# Fitting a minibinder to a PepSY domain-containing protein

How can a binder cover a nonpolar patch while accommodating the charged side chains and exposed backbone around it? That is the problem posed by this site on a PepSY domain-containing protein from Algoriphagus.

The target sequence is: MKTSIKLFTLILFTFLMACSSTDAEDPLDVFREIAYNSLTATEKSSLIGDWKEAEVGSWVDGYYLVSFATKDDSTLGPIRVVVDPVRGVVIEKLPRF

The starting binder, a helical minibinder of 80 residues, is: NNNEEDEEELKAVMAAITYYLRKKKQTKNKKEEKEISAKIKRLVKKASKILKKLKKNNSPEEVEFYEKEFEALLEKIKQQ

A model of the two together, with the target as the first chain:
């Protein structure tokens, strides 16, 4: 009886942890990953937050714009990368401000 | 509108499936291959749900392209 309560509590806790991380599949993460992997080590070190937090918006010709917030945004703006997820390539990296 | 959002989401999901199919062919690591396959399966379920929604709200002509593209992806998945 007491063992069943402890097991139920452990299962419930595990379930709550799984629920809090269950934004399990964001298709935009493909766009973010392609863009992130194109960055230099210096660029990666300048990012604020995790690469999965990058903003993704539509671009021309069916491409996507991935924008990474950086420590230098007030002077240089975000790092902006145009990707083609179908081919799995970076089309271009937009100039900083 | 809802229709445009669903269409854009379906395009993004199918692009993600296409990317992971390519990545699966390139990997030599069996752990990574299994992880990629799991991602593909979840994305296929997501695409299927969106496509069913689009079929309810649109003419067959409007969704035919996406249906054909999705069926082609399913066939590629089967062949792996």
């Amino acid at each position: 009886m007491k063992t069943s309560i402890k097991l139920f509590t452990l299962i419930l806790f595990t379930f709550l942890m799984a629920c809090s991380s269950t934004d399990a599949e964001d298709p935009l993460d493909v766009f973010r990953e392609i863009a992130y992997n194109s960055l230099t080590a210096t660029e990666k070190s300048s990012l604020i937050g995790d690469w999965k937090e990058a903003e993704v918006g539509s671009w021309v010709d069916g491409y996507y714009l991935v924008s990474f917030a950086t420590k230098d945004d007030s002077t240089l703006g975000p790092i902006r990368v145009v990707v083609d997820p179908v081919r799995g390539v970076v089309i271009e990296k937009l100039p900083r401000f | 509108n809802n229709n445009e959002e669903d269409e854009e989401e379906l395009k993004a999901v199918m692009a993600a499936i296409t990317y992971y199919l390519r990545k699966k062919k390139q990997t030599k690591n069996k752990k990574e291959e299994k992880e990629i396959s799991a991602k593909i399966k979840r994305l296929v379920k997501k695409a299927s749900k969106i496509l069913k929604k689009l079929k309810k709200n649109n003419s067959p002509e409007e969704v035919e392209f996406y249906e054909k593209e999705f069926e082609a992806l399913l066939e590629k998945i089967k062949q792996q």

All structures and binding changes described here are computational predictions, not experimental observations. Each candidate is compared with the parent sequence, the best design so far. Replacements are always in the binder.

## 1. Lys55 to Arg

Which way does affinity move when Lys55, on helix 2 and without lasting target contact, becomes Arg?

It is predicted to stay about level, so the parent sequence stands. Arg also makes no lasting contact, and keeping the same charge away from the interface probably changes little.

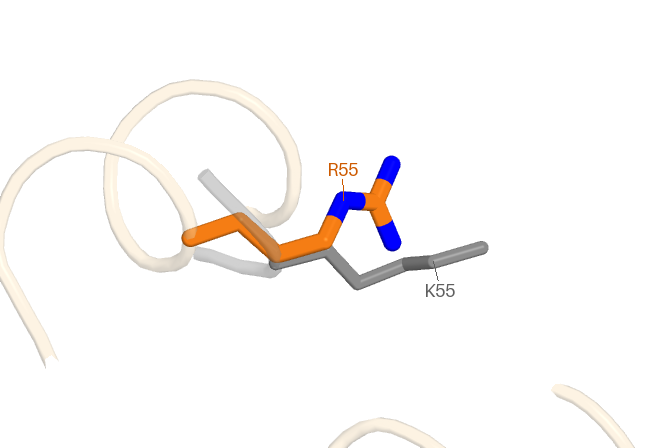
Lys55 to Arg, with the old side chain gray and the new one orange; target residues, blue elsewhere, are too distant to appear. Throughout, dashed lines are the polar contacts of just the one model drawn; the description keeps to bonds found in a majority of the models.

## 2. Ala15 to Val, Lys46 to Arg

Ala15 on helix 1 rests against target Pro85, while Lys46 on helix 2 grazes target Glu25 and Pro27. Should a candidate with Val15 and Arg46 count as a downgrade?

Yes, a predicted downgrade, and it is dropped. No reliable binding pose emerges. Branched Val may crowd the interface, though Arg could also contribute.

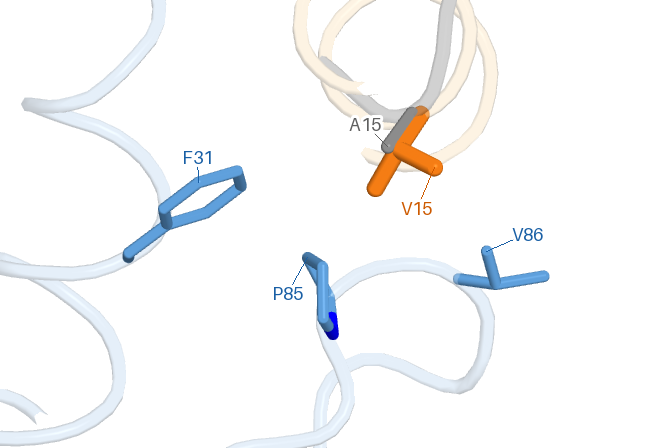
Ala15 to Val, overlaid on the parent pose, near target Phe31, Pro85 and Val86.

## 3. Glu8 to Asp, Lys39 to Leu

Glu8 on helix 1 skims target Tyr64, and Lys39 on helix 2 lies against target Glu25. Is Asp8 with Leu39 an upgrade?

No, it is a computed downgrade and is not kept. The binder's placement becomes uncertain. Removing a positive charge beside the acidic Glu25 is one plausible cause.

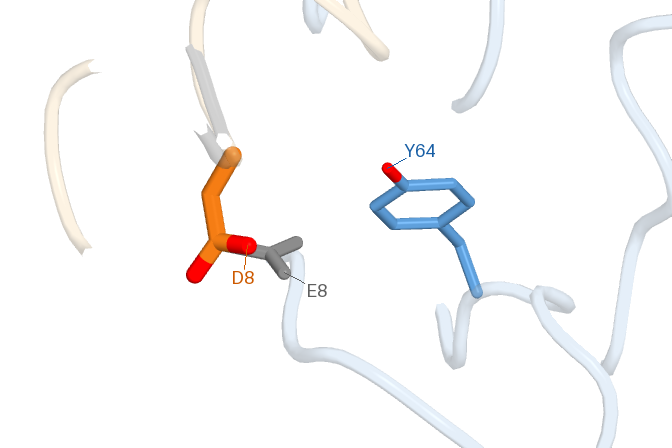
Glu8 to Asp, overlaid on the parent pose, near target Tyr64.

## 4. Ile17 to Leu, Ala38 to Gly

Neither Ile17 on helix 1 nor Ala38 on helix 2 consistently touches the target. Would Leu17 and Gly38 make the binder bind any differently?

Yes, far more strongly in the prediction, and this becomes the parent sequence. Neither new residue engages the target, but binder Lys39 gains a salt bridge to target Glu25. The helices may settle together differently, although the contacts do not fully explain so large a gain.

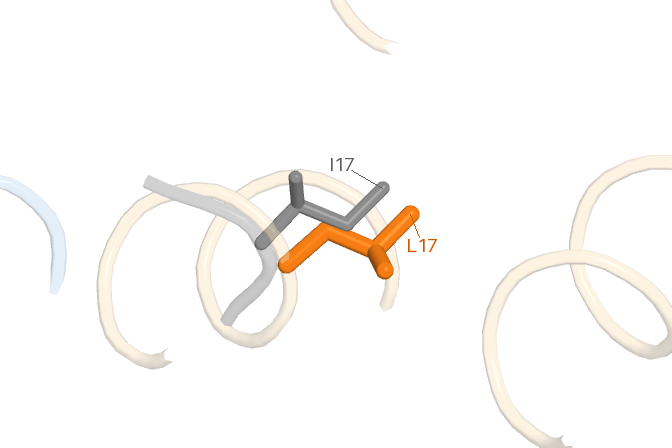
Ile17 to Leu, with no target residue near enough to show.

## 5. Ala15 to Trp, Arg42 to Asn

Suppose Trp replaces Ala15, which meets target Pro85, and Asn replaces Arg42, which forms a salt bridge from helix 2 to target Glu25. What happens to binding?

It is expected to weaken greatly, so the parent sequence stays. The candidate has no dependable pose. Trp may be too bulky here, and neutral Asn cannot sustain a salt bridge.

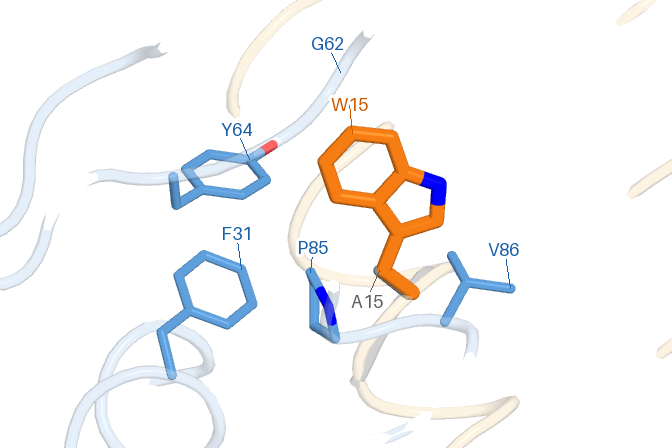
Ala15 to Trp, overlaid on the parent pose, among target Phe31, Tyr64, Pro85 and Val86.

## 6. Ala12 to Leu, Lys45 to Asp

Ala12 on helix 1 sits against target Phe31, while Lys45 on helix 2 has no regular target partner. Is it true that Leu12 and Asp45 leave binding unaffected?

No, predicted binding drops sharply, and both are discarded. No arrangement is well supported. Leu may overfill the space, while Asp adds negative charge to a helix facing an acidic target loop.

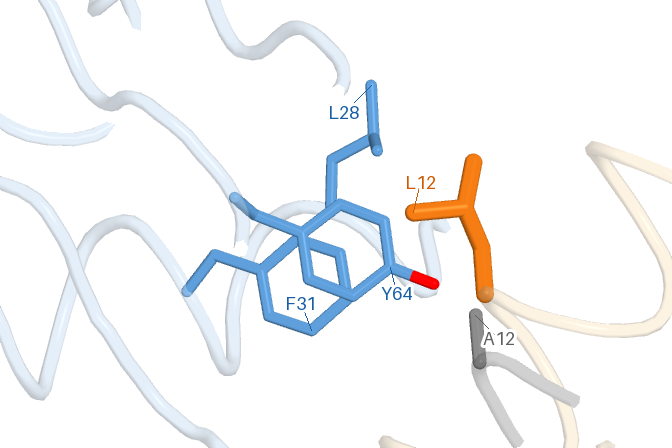
Ala12 to Leu beside target Leu28, Phe31 and Tyr64.

## 7. Thr18 to Tyr, Lys39 to Ala

Thr18 on helix 1 brushes target Val86, and Lys39 pairs with target Glu25. Where does affinity go with Tyr18 and Ala39?

Downward, by the prediction, and the parent sequence remains. Neither new residue holds a target contact, and binder Ala12 loses target Phe31. The missing salt bridge probably accounts for part of the decline.

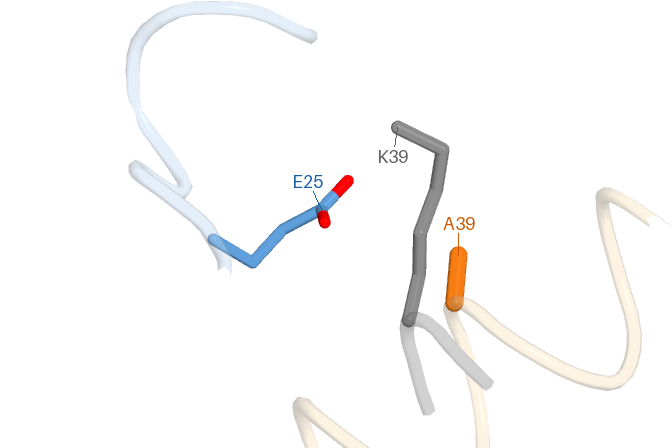
Lys39 to Ala, shown with target Glu25.

## 8. Tyr19 to Lys, Leu43 to Ala

Tyr19 on helix 1 covers target Val30 and Ile34, and Leu43 on helix 2 meets target Glu25 and Pro27. Should Lys19 with Ala43 be considered a downgrade?

Yes, a large computed downgrade, which is set aside. The binder cannot be placed with confidence. Both replacements remove nonpolar surface, which probably leaves the target's hydrophobic patch poorly covered.

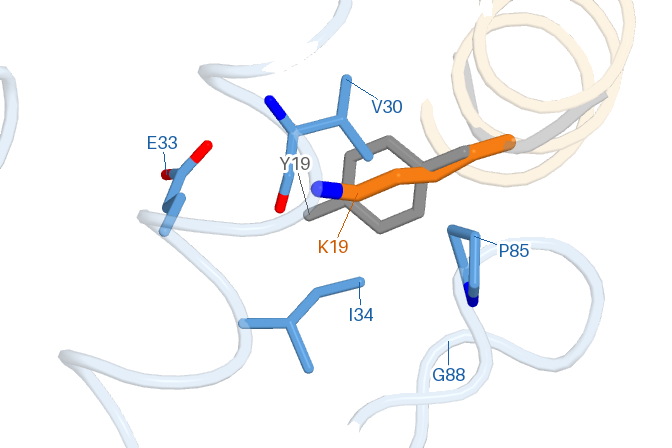
Tyr19 to Lys, overlaid on the parent pose, near target Val30, Glu33 and Ile34.

## 9. Glu8 to Tyr, Lys11 to Val

Glu8 and Lys11, both on helix 1, only just reach target Tyr64. Is replacing them with Tyr and Val an upgrade?

No, it is a steep predicted downgrade, and neither is retained. There is no trustworthy pose, and such faint original contacts do not explain the size of the loss.

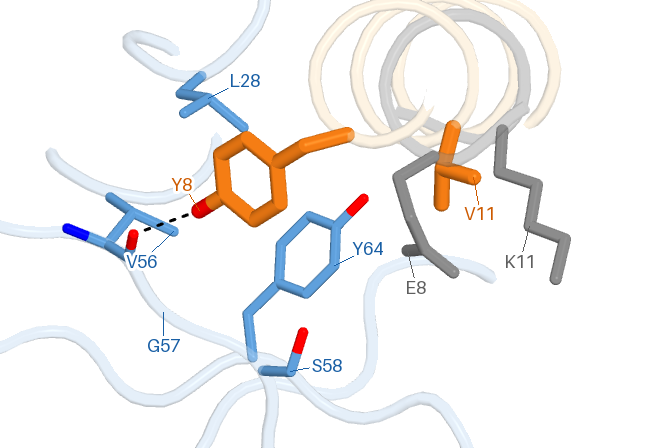
Glu8 to Tyr and Lys11 to Val near target Leu28, Ser58 and Tyr64.

## 10. Lys11 to Asp, Arg22 to Ala

Lys11 grazes target Tyr64. Further along helix 1, Arg22 hydrogen-bonds to the backbone of target Val86 and leans on target Arg87. Would Asp11 and Ala22 change binding?

Yes, modelled binding is weaker, and the parent sequence stands. Asp11 still grazes Tyr64, but Ala22 loses hold of the target. The pose shifts: binder Ala12 trades target Phe31 for Leu28, binder Tyr19 reaches target Gly88, and binder Ala16 and Lys23 lose target Val30 and Glu33, respectively. The lost hydrogen bond may help anchor this helix.

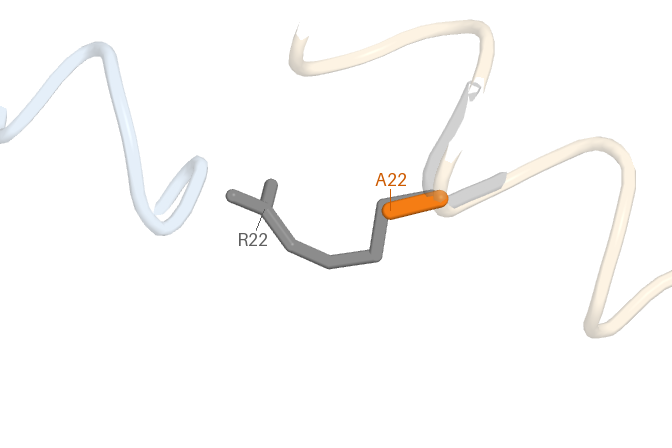
Arg22 to Ala, with the parent binder overlaid on the new pose and no target residue within range.

## 11. Thr18 to Met, Lys39 to Tyr

Suppose Met replaces Thr18, at the edge of target Val86, and Tyr replaces Lys39, the salt-bridge partner of target Glu25. How does binding respond?

It is predicted to weaken severely, so the candidate is dropped. Its pose is unresolved. Tyr cannot supply the positive charge that Glu25 appears to favor, though Met's share is unknown.

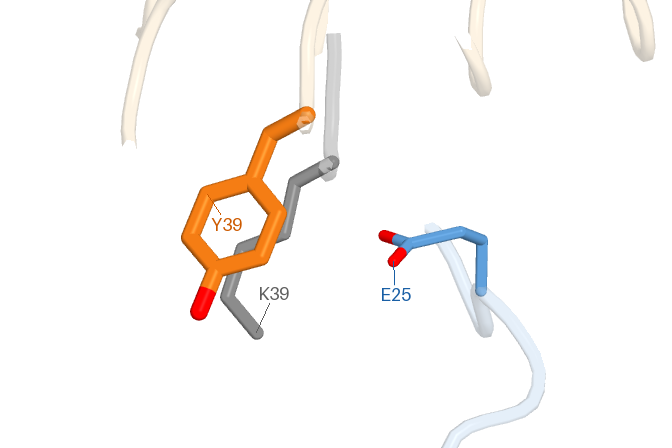
Lys39 to Tyr beside target Glu25.

## 12. Ala12 to Glu, Ala15 to Ser

Ala12 touches target Phe31, and Ala15 touches target Pro85. Is it true that Glu12 and Ser15 make no difference to binding?

No, computed binding falls, and neither is carried forward. Glu12 meets target Pro27 and Leu28, Ser15 meets target Phe31, and binder Tyr19 gains target Gly88. However, binder Ala16 leaves target Val30, binder Lys23 loses its salt bridge, and binder Lys39 no longer lies snugly against target Glu25. Putting two polar groups, one charged, against nonpolar surface may be costly.

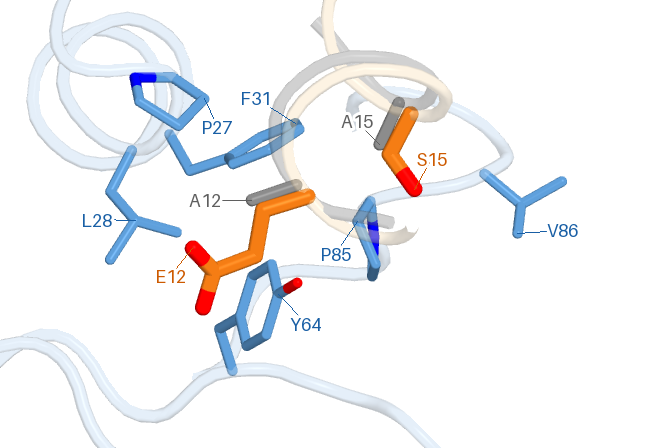
Ala12 to Glu and Ala15 to Ser among target Pro27, Leu28, Phe31 and Pro85.

## 13. Asp6 to Asn, Arg22 to Asn

Asp6 on helix 1 has no stable target contact, whereas Arg22 engages target Val86 and Arg87. Which way does affinity move when both become Asn?

Essentially nowhere, in the prediction, so the parent sequence is unchanged. Asn6 remains unengaged, and Asn22 only brushes Val86. The long, charged side chain at position 22 seems dispensable.

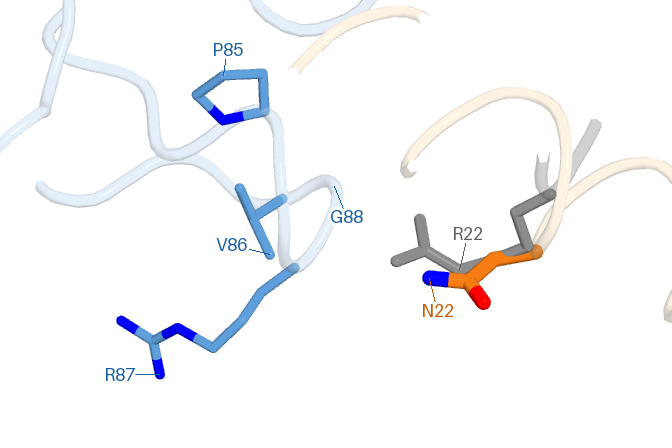
Arg22 to Asn beside target Pro85, Val86, Arg87 and Gly88.

## 14. Ala12 to Thr, Lys39 to Glu

Ala12 adjoins target Phe31, and Lys39 pairs with target Glu25. Does a candidate carrying Thr12 and Glu39 count as a downgrade?

Yes, a major predicted downgrade, and it is discarded. No convincing pose is found. Glu39 probably turns attraction to Glu25 into repulsion, and branched Thr may fit the helix poorly.

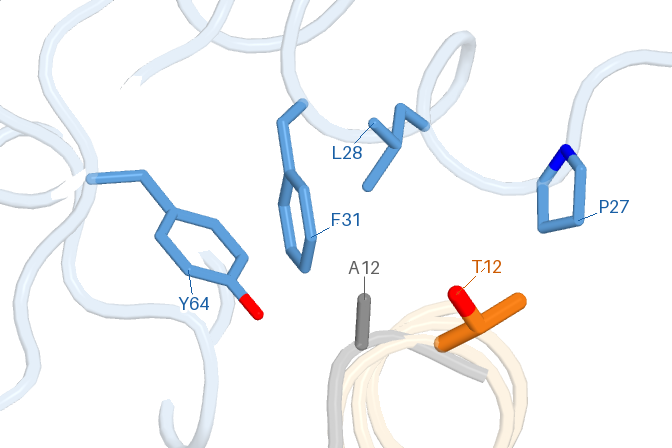
Ala12 to Thr among target Pro27, Leu28, Phe31 and Tyr64.

## 15. Lys23 to Ile, Leu43 to Phe

Lys23 on helix 1 forms a salt bridge with target Glu33, and Leu43 rests on target Glu25 and Pro27. Is Ile23 with Phe43 an upgrade?

Yes, a computed upgrade, giving a new parent sequence. Ile23 has no lasting target contact, while Phe43 keeps both of Leu's partners. Binder Ala12 moves from target Phe31 to Leu28, and binder Ala16 and Lys39 lose close packing with target Val30 and Glu25, respectively. Aromatic rings often sit well against proline, which may outweigh the lost salt bridge, but neither replacement is tested alone.

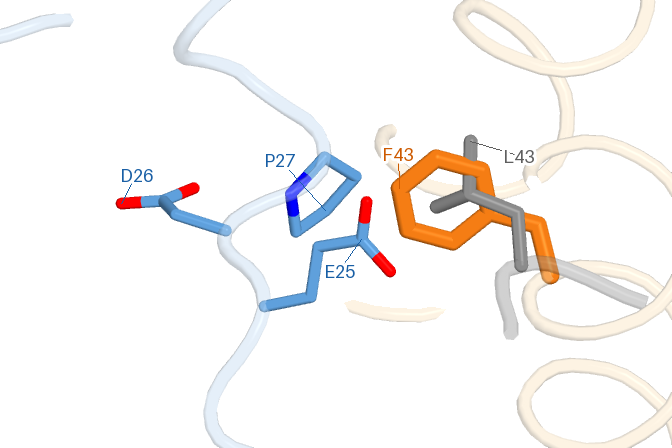
Leu43 to Phe beside target Glu25, Asp26 and Pro27.

## 16. Ala16 to Val, Phe43 to Ile

Ala16 on helix 1 touches target Pro27, and Phe43 covers target Glu25 and Pro27. Would Val16 and Ile43 make the binder bind differently?

Yes, far more weakly in the prediction, so the parent sequence stays. Val16 reaches target Pro27, Val30 and Phe31, but Ile43 disengages and the pose shifts. Binder Ala12 exchanges target Pro27 and Leu28 for Phe31 and Tyr64, binder Ala15 loses target Phe31, and binder Thr18 gains target Val86. Val may wedge the binder out of position just as the ring's support disappears.

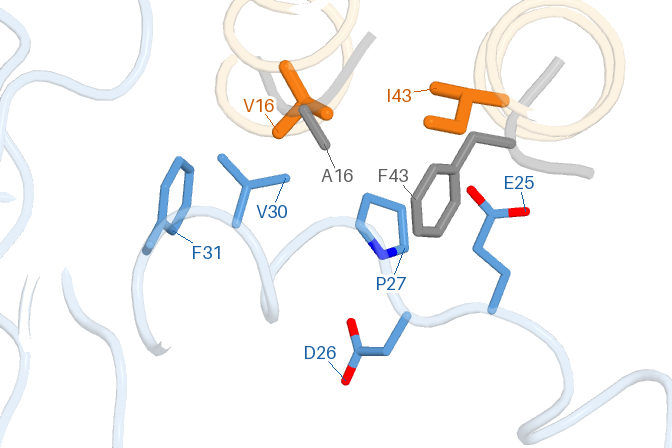
Ala16 to Val and Phe43 to Ile with target Glu25, Pro27, Val30 and Phe31.

## 17. Ala12 to Ser, Lys46 to Gln

Ala12 now lies against target Pro27 and Leu28, and Lys46 hydrogen-bonds to the backbone of target Asp23. Suppose they become Ser and Gln: what happens to binding?

It is expected to improve, and both enter the parent sequence. Ser12 keeps the same partners, while Gln46 touches target Ala24 and hydrogen-bonds to the backbone of target Glu25. Ser is probably small enough to fit, and the amide may suit this loop, though their contributions cannot be separated.

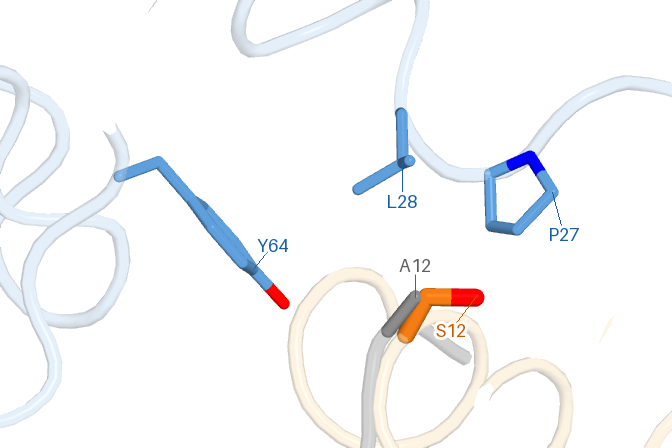
Ala12 to Ser near target Pro27, Leu28 and Tyr64.

## 18. Arg22 to Asn

Arg22 now hydrogen-bonds to the backbone of target Val86 and Arg87 and lies along the latter. Is it true that replacing it with Asn leaves binding unaffected?

No, predicted binding rises, and Asn22 is kept. It retains the hydrogen bond to Val86. A shorter, neutral side chain may cost less to hold still and avoid repulsion from Arg87. The same replacement brings no clear gain in candidate 13, alongside Asn6 in an earlier parent, so the benefit seems to depend on context.

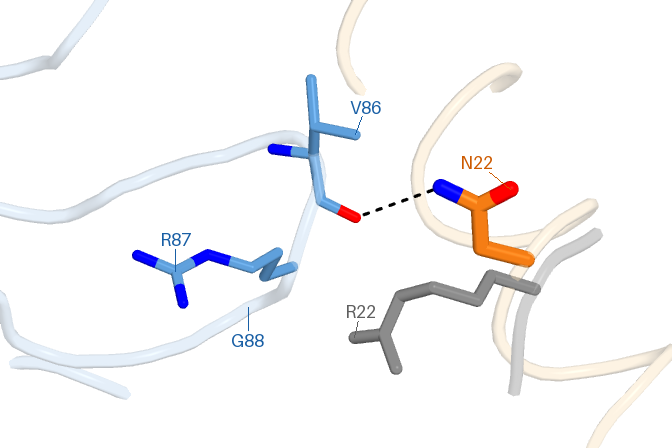
Arg22 to Asn beside target Val86, Arg87 and Gly88.

## What does this target want from a binder?

The best design is candidate 18, which has a confidently modelled interface and is predicted to bind far better than the starting binder. It carries Ser12, Leu17, Asn22, Ile23, Gly38, Phe43 and Gln46.

Its sequence is: NNNEEDEEELKSVMAALTYYLNIKKQTKNKKEEKEISGKIKRFVKQASKILKKLKKNNSPEEVEFYEKEFEALLEKIKQQ

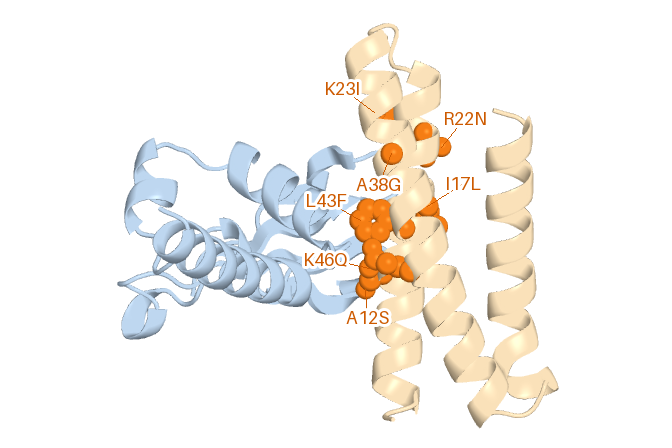
The final complex, with the target pale blue, the binder pale orange and side chains that differ from the start as orange spheres.

On binder helix 1, the predictions favor small side chains at positions 12, 15 and 16, which together meet target Pro27, Leu28, Phe31 and Tyr64. Binder Val13 also touches target Pro27. The binder's aromatic Tyr19 and Tyr20 cover target Val30, with Tyr19 extending to target Phe31, Ile34 and Gly88. Binder position 22 appears to suit a hydrogen-bonding side chain such as Asn, directed at the backbone of target Val86.

On helix 2, they favor positive Lys39 and Arg42 paired with target Glu25, Phe43 against target Pro27, and Gln46 bonded to the target loop's backbone. Leu17 and Gly38 are favored as a pair, despite making no direct contact.

The predictions argue against larger side chains at binder positions 12, 15 and 16, loss of positive charge at 39 or 42, and reduced nonpolar surface at 19 or 43. These cautions all come from paired replacements, so they are firmest where the pattern repeats, as at positions 12, 15 and 39.